# Substitutions in a nanobody against Fe-S-cluster-containing hydrogenase component 2

The target was Fe-S-cluster-containing hydrogenase component 2 from Bacillota.

Target sequence: MATKMVGIKEKCVGCRICELACSINLEGVFNPKLSKIQIERGKGALDLPHVCYQCEKAACSQVCPVDAIEMEEDTGIWRLDKEACIGCGTCIDACPYGAIFMEPNNRYAIKCEICEDLHCKESCPNGALELQK

Starting nanobody (VHH), numbered sequentially along the chain: QVKLQQSGGGLVQPGGSLRLSCAASESSSGVLAMGWYRQAPGNQRELVATILYRGRIYYADSVKGRFTISRDNAKNTVYLQMNNLEPGDTAVYYCNLYLRDEEGHYLKYWGQGTQVTVSS

Structure prediction before any mutation:
Amino acid sequence: MATKMVGIKEKCVGCRICELACSINLEGVFNPKLSKIQIERGKGALDLPHVCYQCEKAACSQVCPVDAIEMEEDTGIWRLDKEACIGCGTCIDACPYGAIFMEPNNRYAIKCEICEDLHCKESCPNGALELQK
Amino acid sequence: QVKLQQSGGGLVQPGGSLRLSCAASESSSGVLAMGWYRQAPGNQRELVATILYRGRIYYADSVKGRFTISRDNAKNTVYLQMNNLEPGDTAVYYCNLYLRDEEGHYLKYWGQGTQVTVSS
Repeated sequence: MATKMVGIKEKCVGCRICELACSINLEGVFNPKLSKIQIERGKGALDLPHVCYQCEKAACSQVCPVDAIEMEEDTGIWRLDKEACIGCGTCIDACPYGAIFMEPNNRYAIKCEICEDLHCKESCPNGALELQK
Repeated sequence: QVKLQQSGGGLVQPGGSLRLSCAASESSSGVLAMGWYRQAPGNQRELVATILYRGRIYYADSVKGRFTISRDNAKNTVYLQMNNLEPGDTAVYYCNLYLRDEEGHYLKYWGQGTQVTVSS
């Protein structure tokens, strides 16, 4: 069963440290728009972490016209090949969790693929990000 | 340059059916996907169904089992058969086409939109 990163909005304080930790450690740059987790400002100061749920029936894979999103068999993780991606955005439209984003130059989509060091989870001061099975 | 011409639509009672059509003006090569989106007043445009070049089909959960997308490659036309319509299906429906041209550019085209109204 695939491991997934789950955001707990009741614990999220909207500090966005997770976005910075993700982008600097995975992309080498301080740019929240390259983060594979993104925080939506909610009503009444309730913020919503958007992070890929690692769905069993991945709508994003089903709609990809170039098959850039495939499950890695040994981990069960859905991986997006940015080299294959054409930037069409259909996967973003299909994701029920709003957890797929377009990189700033509209060249390819990005999503969380469960990095080894769990930078977002380890940086969160309130435990708003958890691994689940 | 490809142009998308939509037809069908109209006013129907709950439980009724409609069939939408979207014809591409020419290109039979380079097509990656054709699909249908809809937009109700005050809402974002949402994906309804798409059919990929290789025939793989996706439906939004809200229409699964009620809507059927199909394609006639000879006529470069995509269809949306909408059965058991509900008031919540009321929207302007847009077809789209995604293709790769002969120079390697990825292009997206939209139809003009077709109103579907479901009312008692």

Nothing was measured in the laboratory; all structures and effects on binding are computed predictions.

## R56W

The CDR2 variant R56W was predicted to bind far worse than its parent, the starting design. Arg56 had formed a salt bridge with target Asp67 and hydrogen bonds to the backbone of target Gln62 and Cys64. With tryptophan there, no reliable binding pose emerged. A bulky, largely nonpolar ring may have been a poor match for this polar site, and the parent was kept.

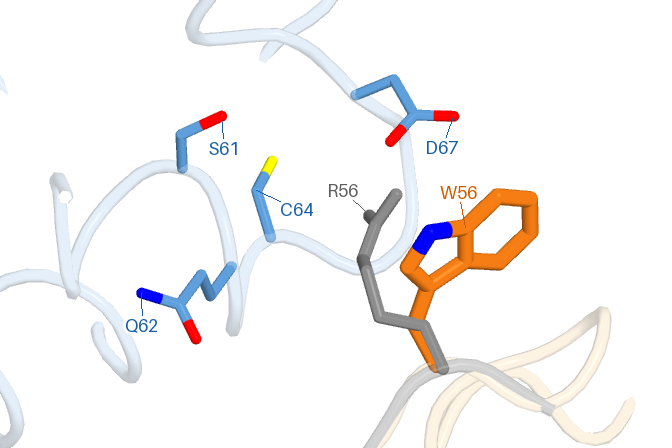
R56W laid onto the parent's pose, with the old side chain in gray, the new one in orange and target Ser61, Gln62, Cys64 and Asp67 in blue. Only one of the repeated predictions is pictured each time, with dashes for its possible hydrogen bonds; the discussion ignores those that don't recur across predictions.

## Y106H

In CDR3, Y106H was computed to be strongly unfavorable. Tyr106 had rested against target Ile86, whereas the histidine variant could not be placed on the target with confidence. The smaller, more polar ring probably covered this hydrophobic loop residue less well. Tyr106 was retained.

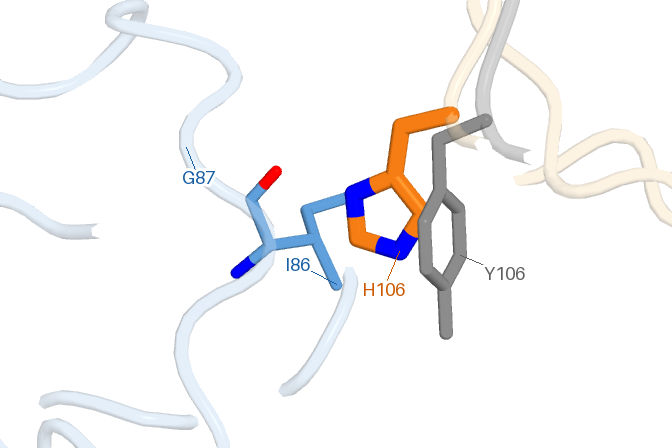
Y106H laid onto the parent's pose, beside target Ile86 and Gly87.

## T50D

The CDR2 substitution T50D was expected to give a much weaker binder and was discarded. Thr50 had lain against target Val63, and the variant had no well-defined pose. Burying a carboxylate beside a valine would carry a desolvation cost, which may have contributed.

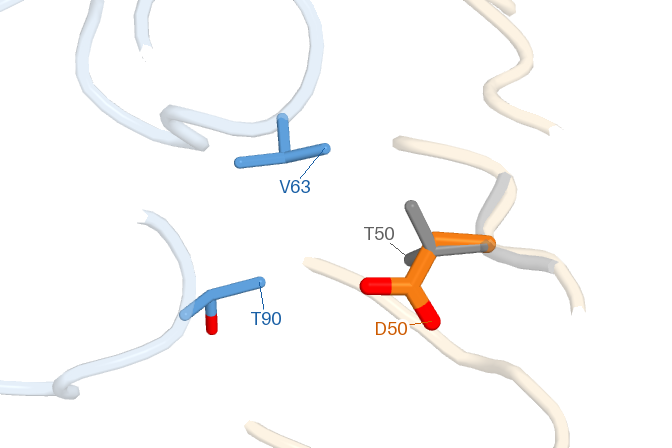
T50D superimposed on the parent's pose, near target Val63 and Thr90.

## R54K

With R54K in CDR2, the nanobody was predicted to bind better. Arg54 had formed a salt bridge with target Asp67, while Lys54 kept the positive charge but made no persistent contact. Nearby, binder Arg56 gained packing against target Gln62. Removing a competing arginine from Asp67 may have let Arg56 settle more closely, although the contacts did not establish this. The variant became the parent.

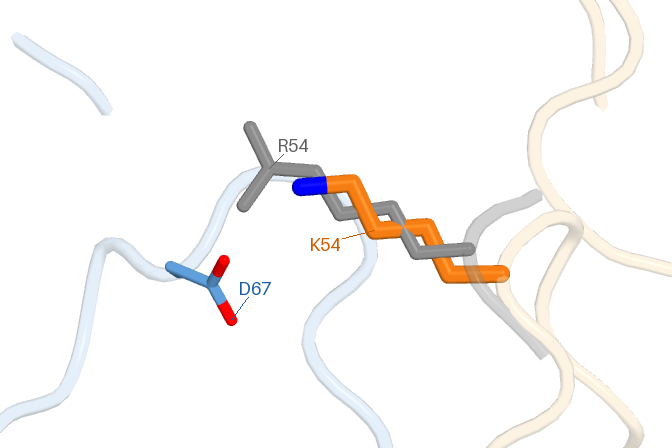
R54K shown with target Asp67.

## A33Q

The CDR1 substitution A33Q was computed to be favorable. Ala33 had made no lasting contact with the target. Gln33 hydrogen-bonded to the backbone of target Val63, and both hydrogen-bonded to and lay against target Thr90. Its longer side chain and terminal amide apparently reached polar partners unavailable to alanine, outweighing the loss of packing between binder Arg56 and target Gln62. A33Q was carried forward with R54K.

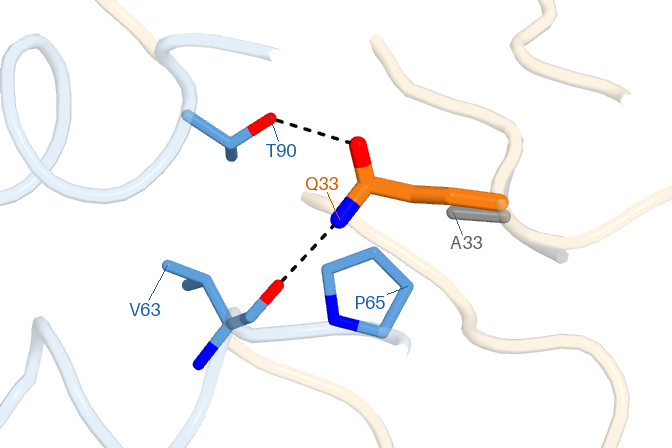
A33Q among target Val63, Pro65 and Thr90.

## R56L

The R56L variant in CDR2 was expected to be a far weaker binder. Leu56 leaned on target Gln62 but lacked arginine's salt bridge to target Asp67 and its hydrogen bonds to the target backbone. As with tryptophan, the penalty may have come from placing a hydrophobic group beside polar atoms it could not satisfy. The parent was unchanged.

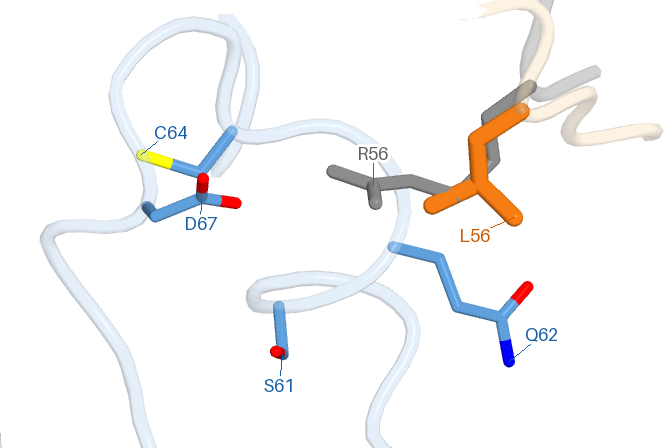
R56L beside target Ser61, Gln62, Cys64 and Asp67.

## L52I

Predicted binding was essentially unchanged by L52I in CDR2. Leu52 had contacted target Val63 and Pro65, and Ile52 kept only Pro65, while binder Arg56 regained its packing against target Gln62. The isomers are alike in size and hydrophobicity, and these small changes may have offset each other. The parent kept Leu52.

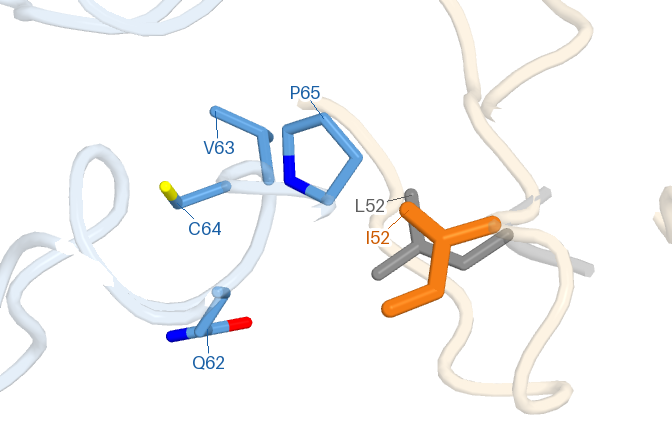
L52I with target Gln62, Val63, Cys64 and Pro65.

## L32P

Introducing L32P into CDR1 was computed to be highly unfavorable. Leu32 had only grazed target Pro65 and Ile86, yet the variant yielded no dependable pose. Such light contacts did not explain the size of the effect. Proline restricts the backbone and lacks an amide hydrogen, so it may have altered the loop's shape. The substitution was dropped.

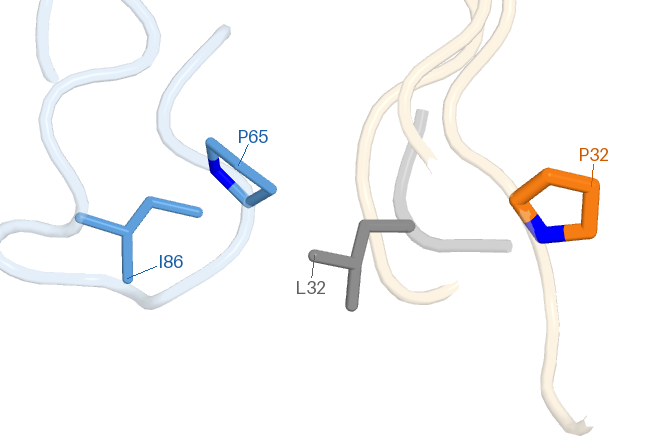
L32P laid onto the parent's pose, near target Pro65 and Ile86.

## L32A

The CDR1 variant L32A was predicted to bind much worse and was not kept. Ala32 still brushed target Pro65 but no longer reached target Ile86. So small a change at the interface suggested that leucine's bulk mattered in another way, perhaps by supporting the nanobody's own loops.

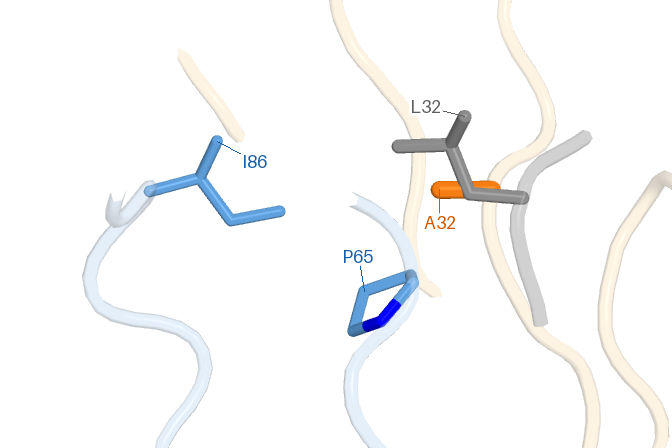
L32A beside target Pro65 and Ile86.

## L32F

A weaker binder was expected from L32F. Phe32 packed against target Pro65 and Ile86, which leucine had only skimmed, but binder Tyr98 in CDR3 lost its own packing on Ile86. The larger ring seemed to gain contact at the expense of a more useful neighbor. Leu32 stayed.

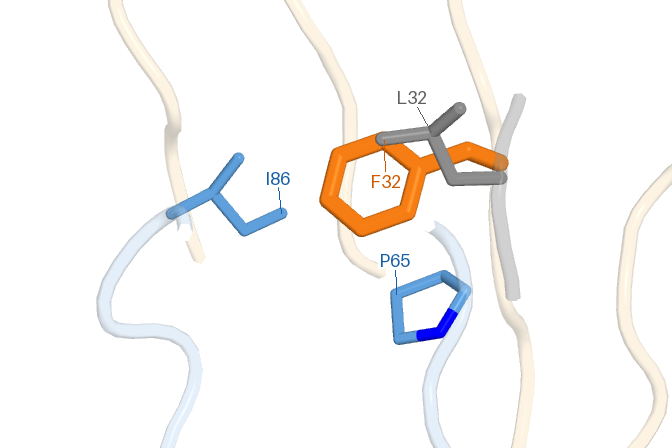
L32F with target Pro65 and Ile86.

## T50V

The CDR2 substitution T50V was computed to be very unfavorable and was rejected. In this parent, Thr50 touched target Val63 and Thr90 only lightly, but the valine variant could not be positioned reliably. Valine has nearly the shape of threonine, with a methyl in place of the hydroxyl. This pointed to a role for the hydroxyl, although no hydrogen bond from it to the target was seen.

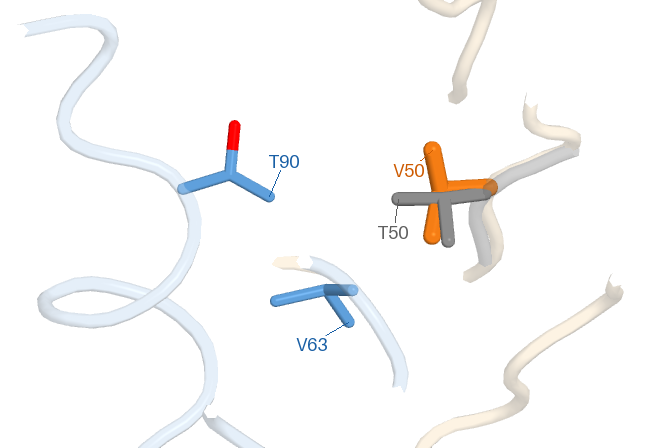
T50V superimposed on the parent's pose, beside target Val63 and Thr90.

## L32W

With L32W in CDR1, the nanobody was predicted to bind far worse. Leucine's slight contacts with target Pro65 and Ile86 disappeared, Trp32 found no consistent partner, and the nanobody shifted on the target. The indole was probably too large for the original arrangement. The parent was retained.

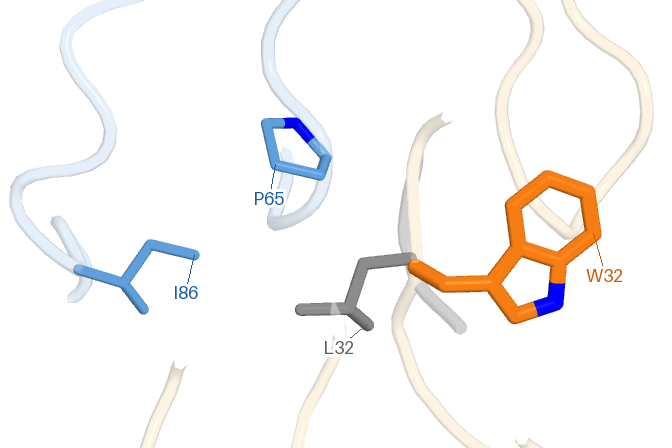
L32W shown with target Pro65 and Ile86.

## R56S

The CDR2 variant R56S was predicted to bind about as well as the parent. Ser56 made no stable target contact, giving up the salt bridge to Asp67 and the backbone hydrogen bonds to Gln62 and Cys64. Binder Tyr58 also lost its packing on target Gln62.

Arginine's contacts therefore appeared dispensable, and their loss alone could not account for R56W or R56L. A small polar residue may leave this patch hydrated, whereas a large hydrophobic one may shield it from water without supplying hydrogen bonds. The parent kept Arg56.

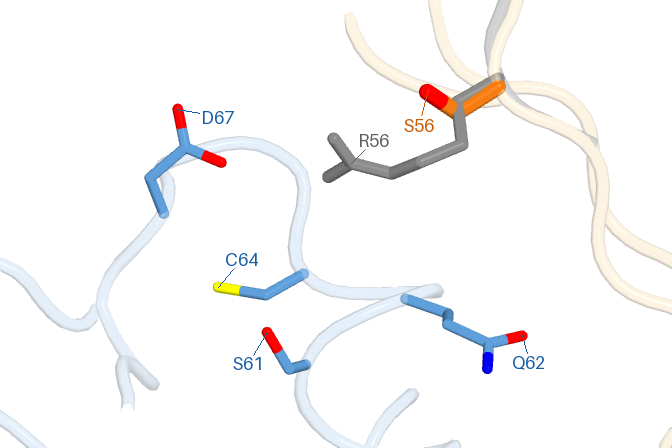
R56S near target Ser61, Gln62, Cys64 and Asp67.

## T50H

In CDR2, T50H was expected to produce a much weaker binder. Thr50 had been in marginal contact with target Val63 and Thr90, and the variant's pose was uncertain. Together with aspartate and valine, histidine suggested that this position needed a side chain at once small, polar and uncharged. Thr50 was kept.

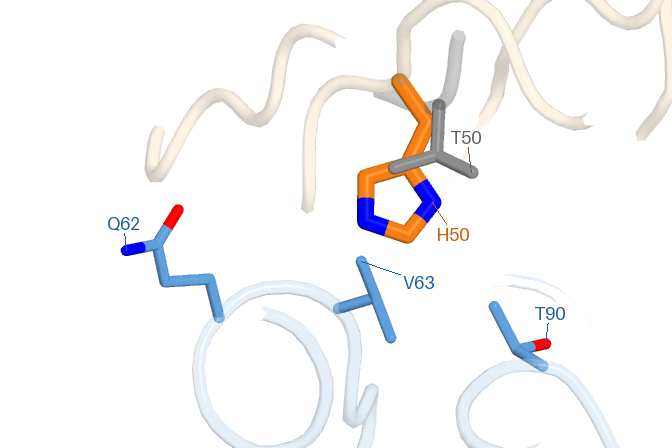
T50H with target Gln62, Val63 and Thr90.

## Y98K

The CDR3 substitution Y98K was computed to be strongly unfavorable and was set aside. Tyr98 had lain against target Ile86 and Cys88 and hydrogen-bonded to the Ile86 backbone. No trustworthy pose was found with lysine, whose flexible, charged chain was presumably a poor replacement for an aromatic ring on this hydrophobic loop.

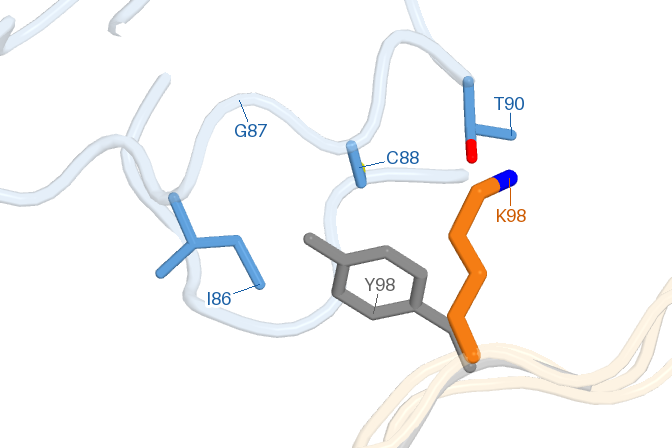
Y98K laid onto the parent's pose, with target Ile86, Gly87, Cys88 and Thr90.

## Y58W

The CDR2 variant Y58W was expected to be a stronger binder. In the parent, Tyr58 covered target Ala59, Gln62 and Val63. Trp58 kept these contacts and extended to target Ala94, while binder Arg56 gained packing against target Gln62. The broader ring likely spanned the largely nonpolar surface of these helices more fully. Y58W joined R54K and A33Q in the parent.

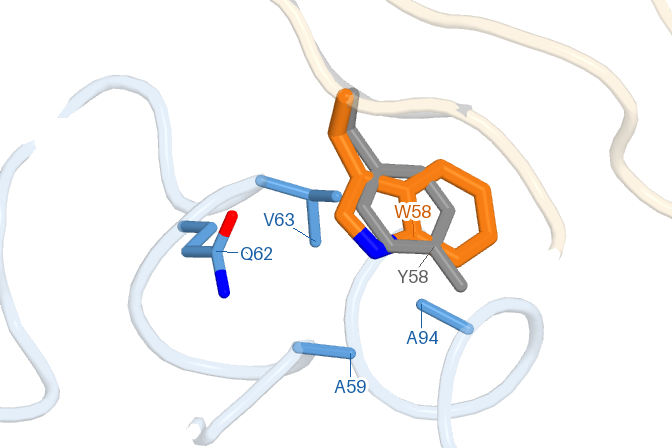
Y58W among target Ala59, Gln62, Val63 and Ala94.

## L32N

With L32N in CDR1, the new parent was predicted to bind much worse. Asn32 lost leucine's glancing contacts with target Pro65 and Ile86, and the effects spread. Binder Tyr98 gained a hydrogen bond to the backbone of target Cys88 but stopped packing on target Ile86. Binder Lys108 lost its hydrogen bond to that same backbone, and binder Leu52 came away from target Val63. These changes fitted the idea that Leu32 helped position the surrounding loops, and it was retained.

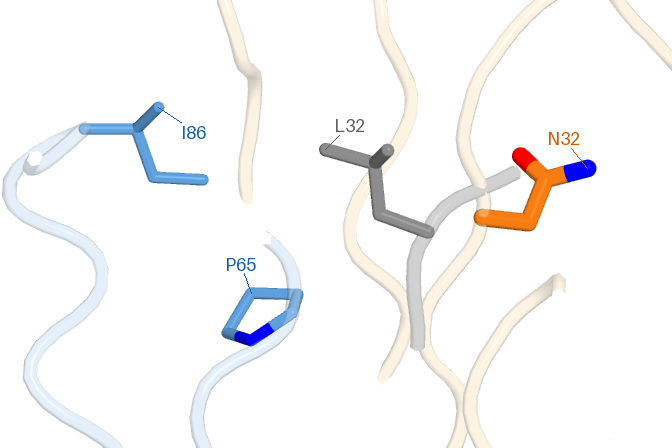
L32N beside target Pro65 and Ile86.

## L52I in the Trp58 parent

In the parent carrying Trp58, L52I was computed to be roughly neutral. As before, Ile52 kept leucine's contact with target Pro65 and lost the one with target Val63, suggesting that the latter contributed little. The substitution was not adopted.

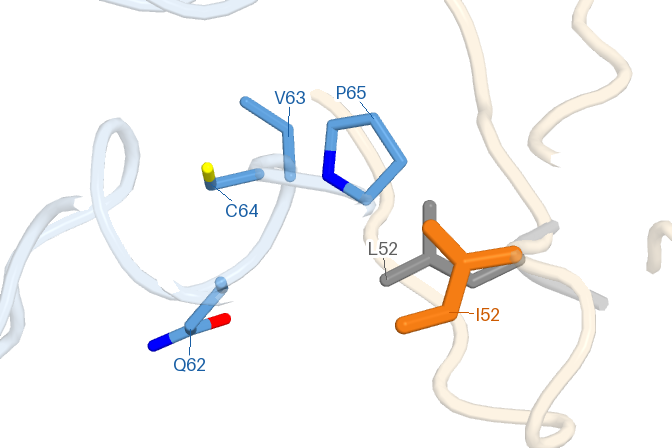
L52I shown with target Gln62, Val63, Cys64 and Pro65.

## The design carrying A33Q, R54K and Y58W

The best design combined A33Q, R54K and Y58W. It was predicted to bind far better than the starting nanobody, and its interface was modelled with confidence.

Final sequence: QVKLQQSGGGLVQPGGSLRLSCAASESSSGVLQMGWYRQAPGNQRELVATILYKGRIWYADSVKGRFTISRDNAKNTVYLQMNNLEPGDTAVYYCNLYLRDEEGHYLKYWGQGTQVTVSS

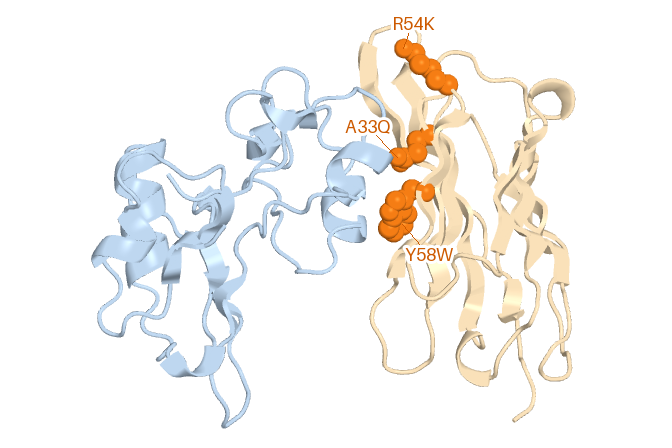
The final complex, with the target in pale blue, the binder in pale orange and the side chains changed by A33Q, R54K and Y58W as orange spheres.

## What the predictions favored

The predictions favored aromatic side chains on the target's hydrophobic patches. Binder Trp58 covered the helical surface at target Ala59, Gln62, Val63 and Ala94, while binder Tyr98 and Tyr106 met the loop around target Ile86. Binder Gln33 supplied an amide long enough to link the backbone of target Val63 with target Thr90, and either leucine or isoleucine at binder position 52 suited target Pro65. Framework Tyr37 and Leu47 contacted target Asp93, and binder Lys108 hydrogen-bonded to the backbone of target Cys88, but these positions were never varied.

Salt bridges to target Asp67 appeared to matter less. Lysine was preferred at binder position 54 despite losing one, and serine matched arginine at position 56. By contrast, binder Leu32 and Thr50 hardly touched the target yet tolerated none of the replacements tried, which suggested a need for a medium-sized aliphatic residue at 32 and a small hydroxyl-bearing one at 50.

On these predictions, the binder changes to avoid were large hydrophobic residues at 56, lysine at 98, histidine at 106, departures from Leu32 or Thr50, and added bulk that gained a contact by displacing a neighbor's.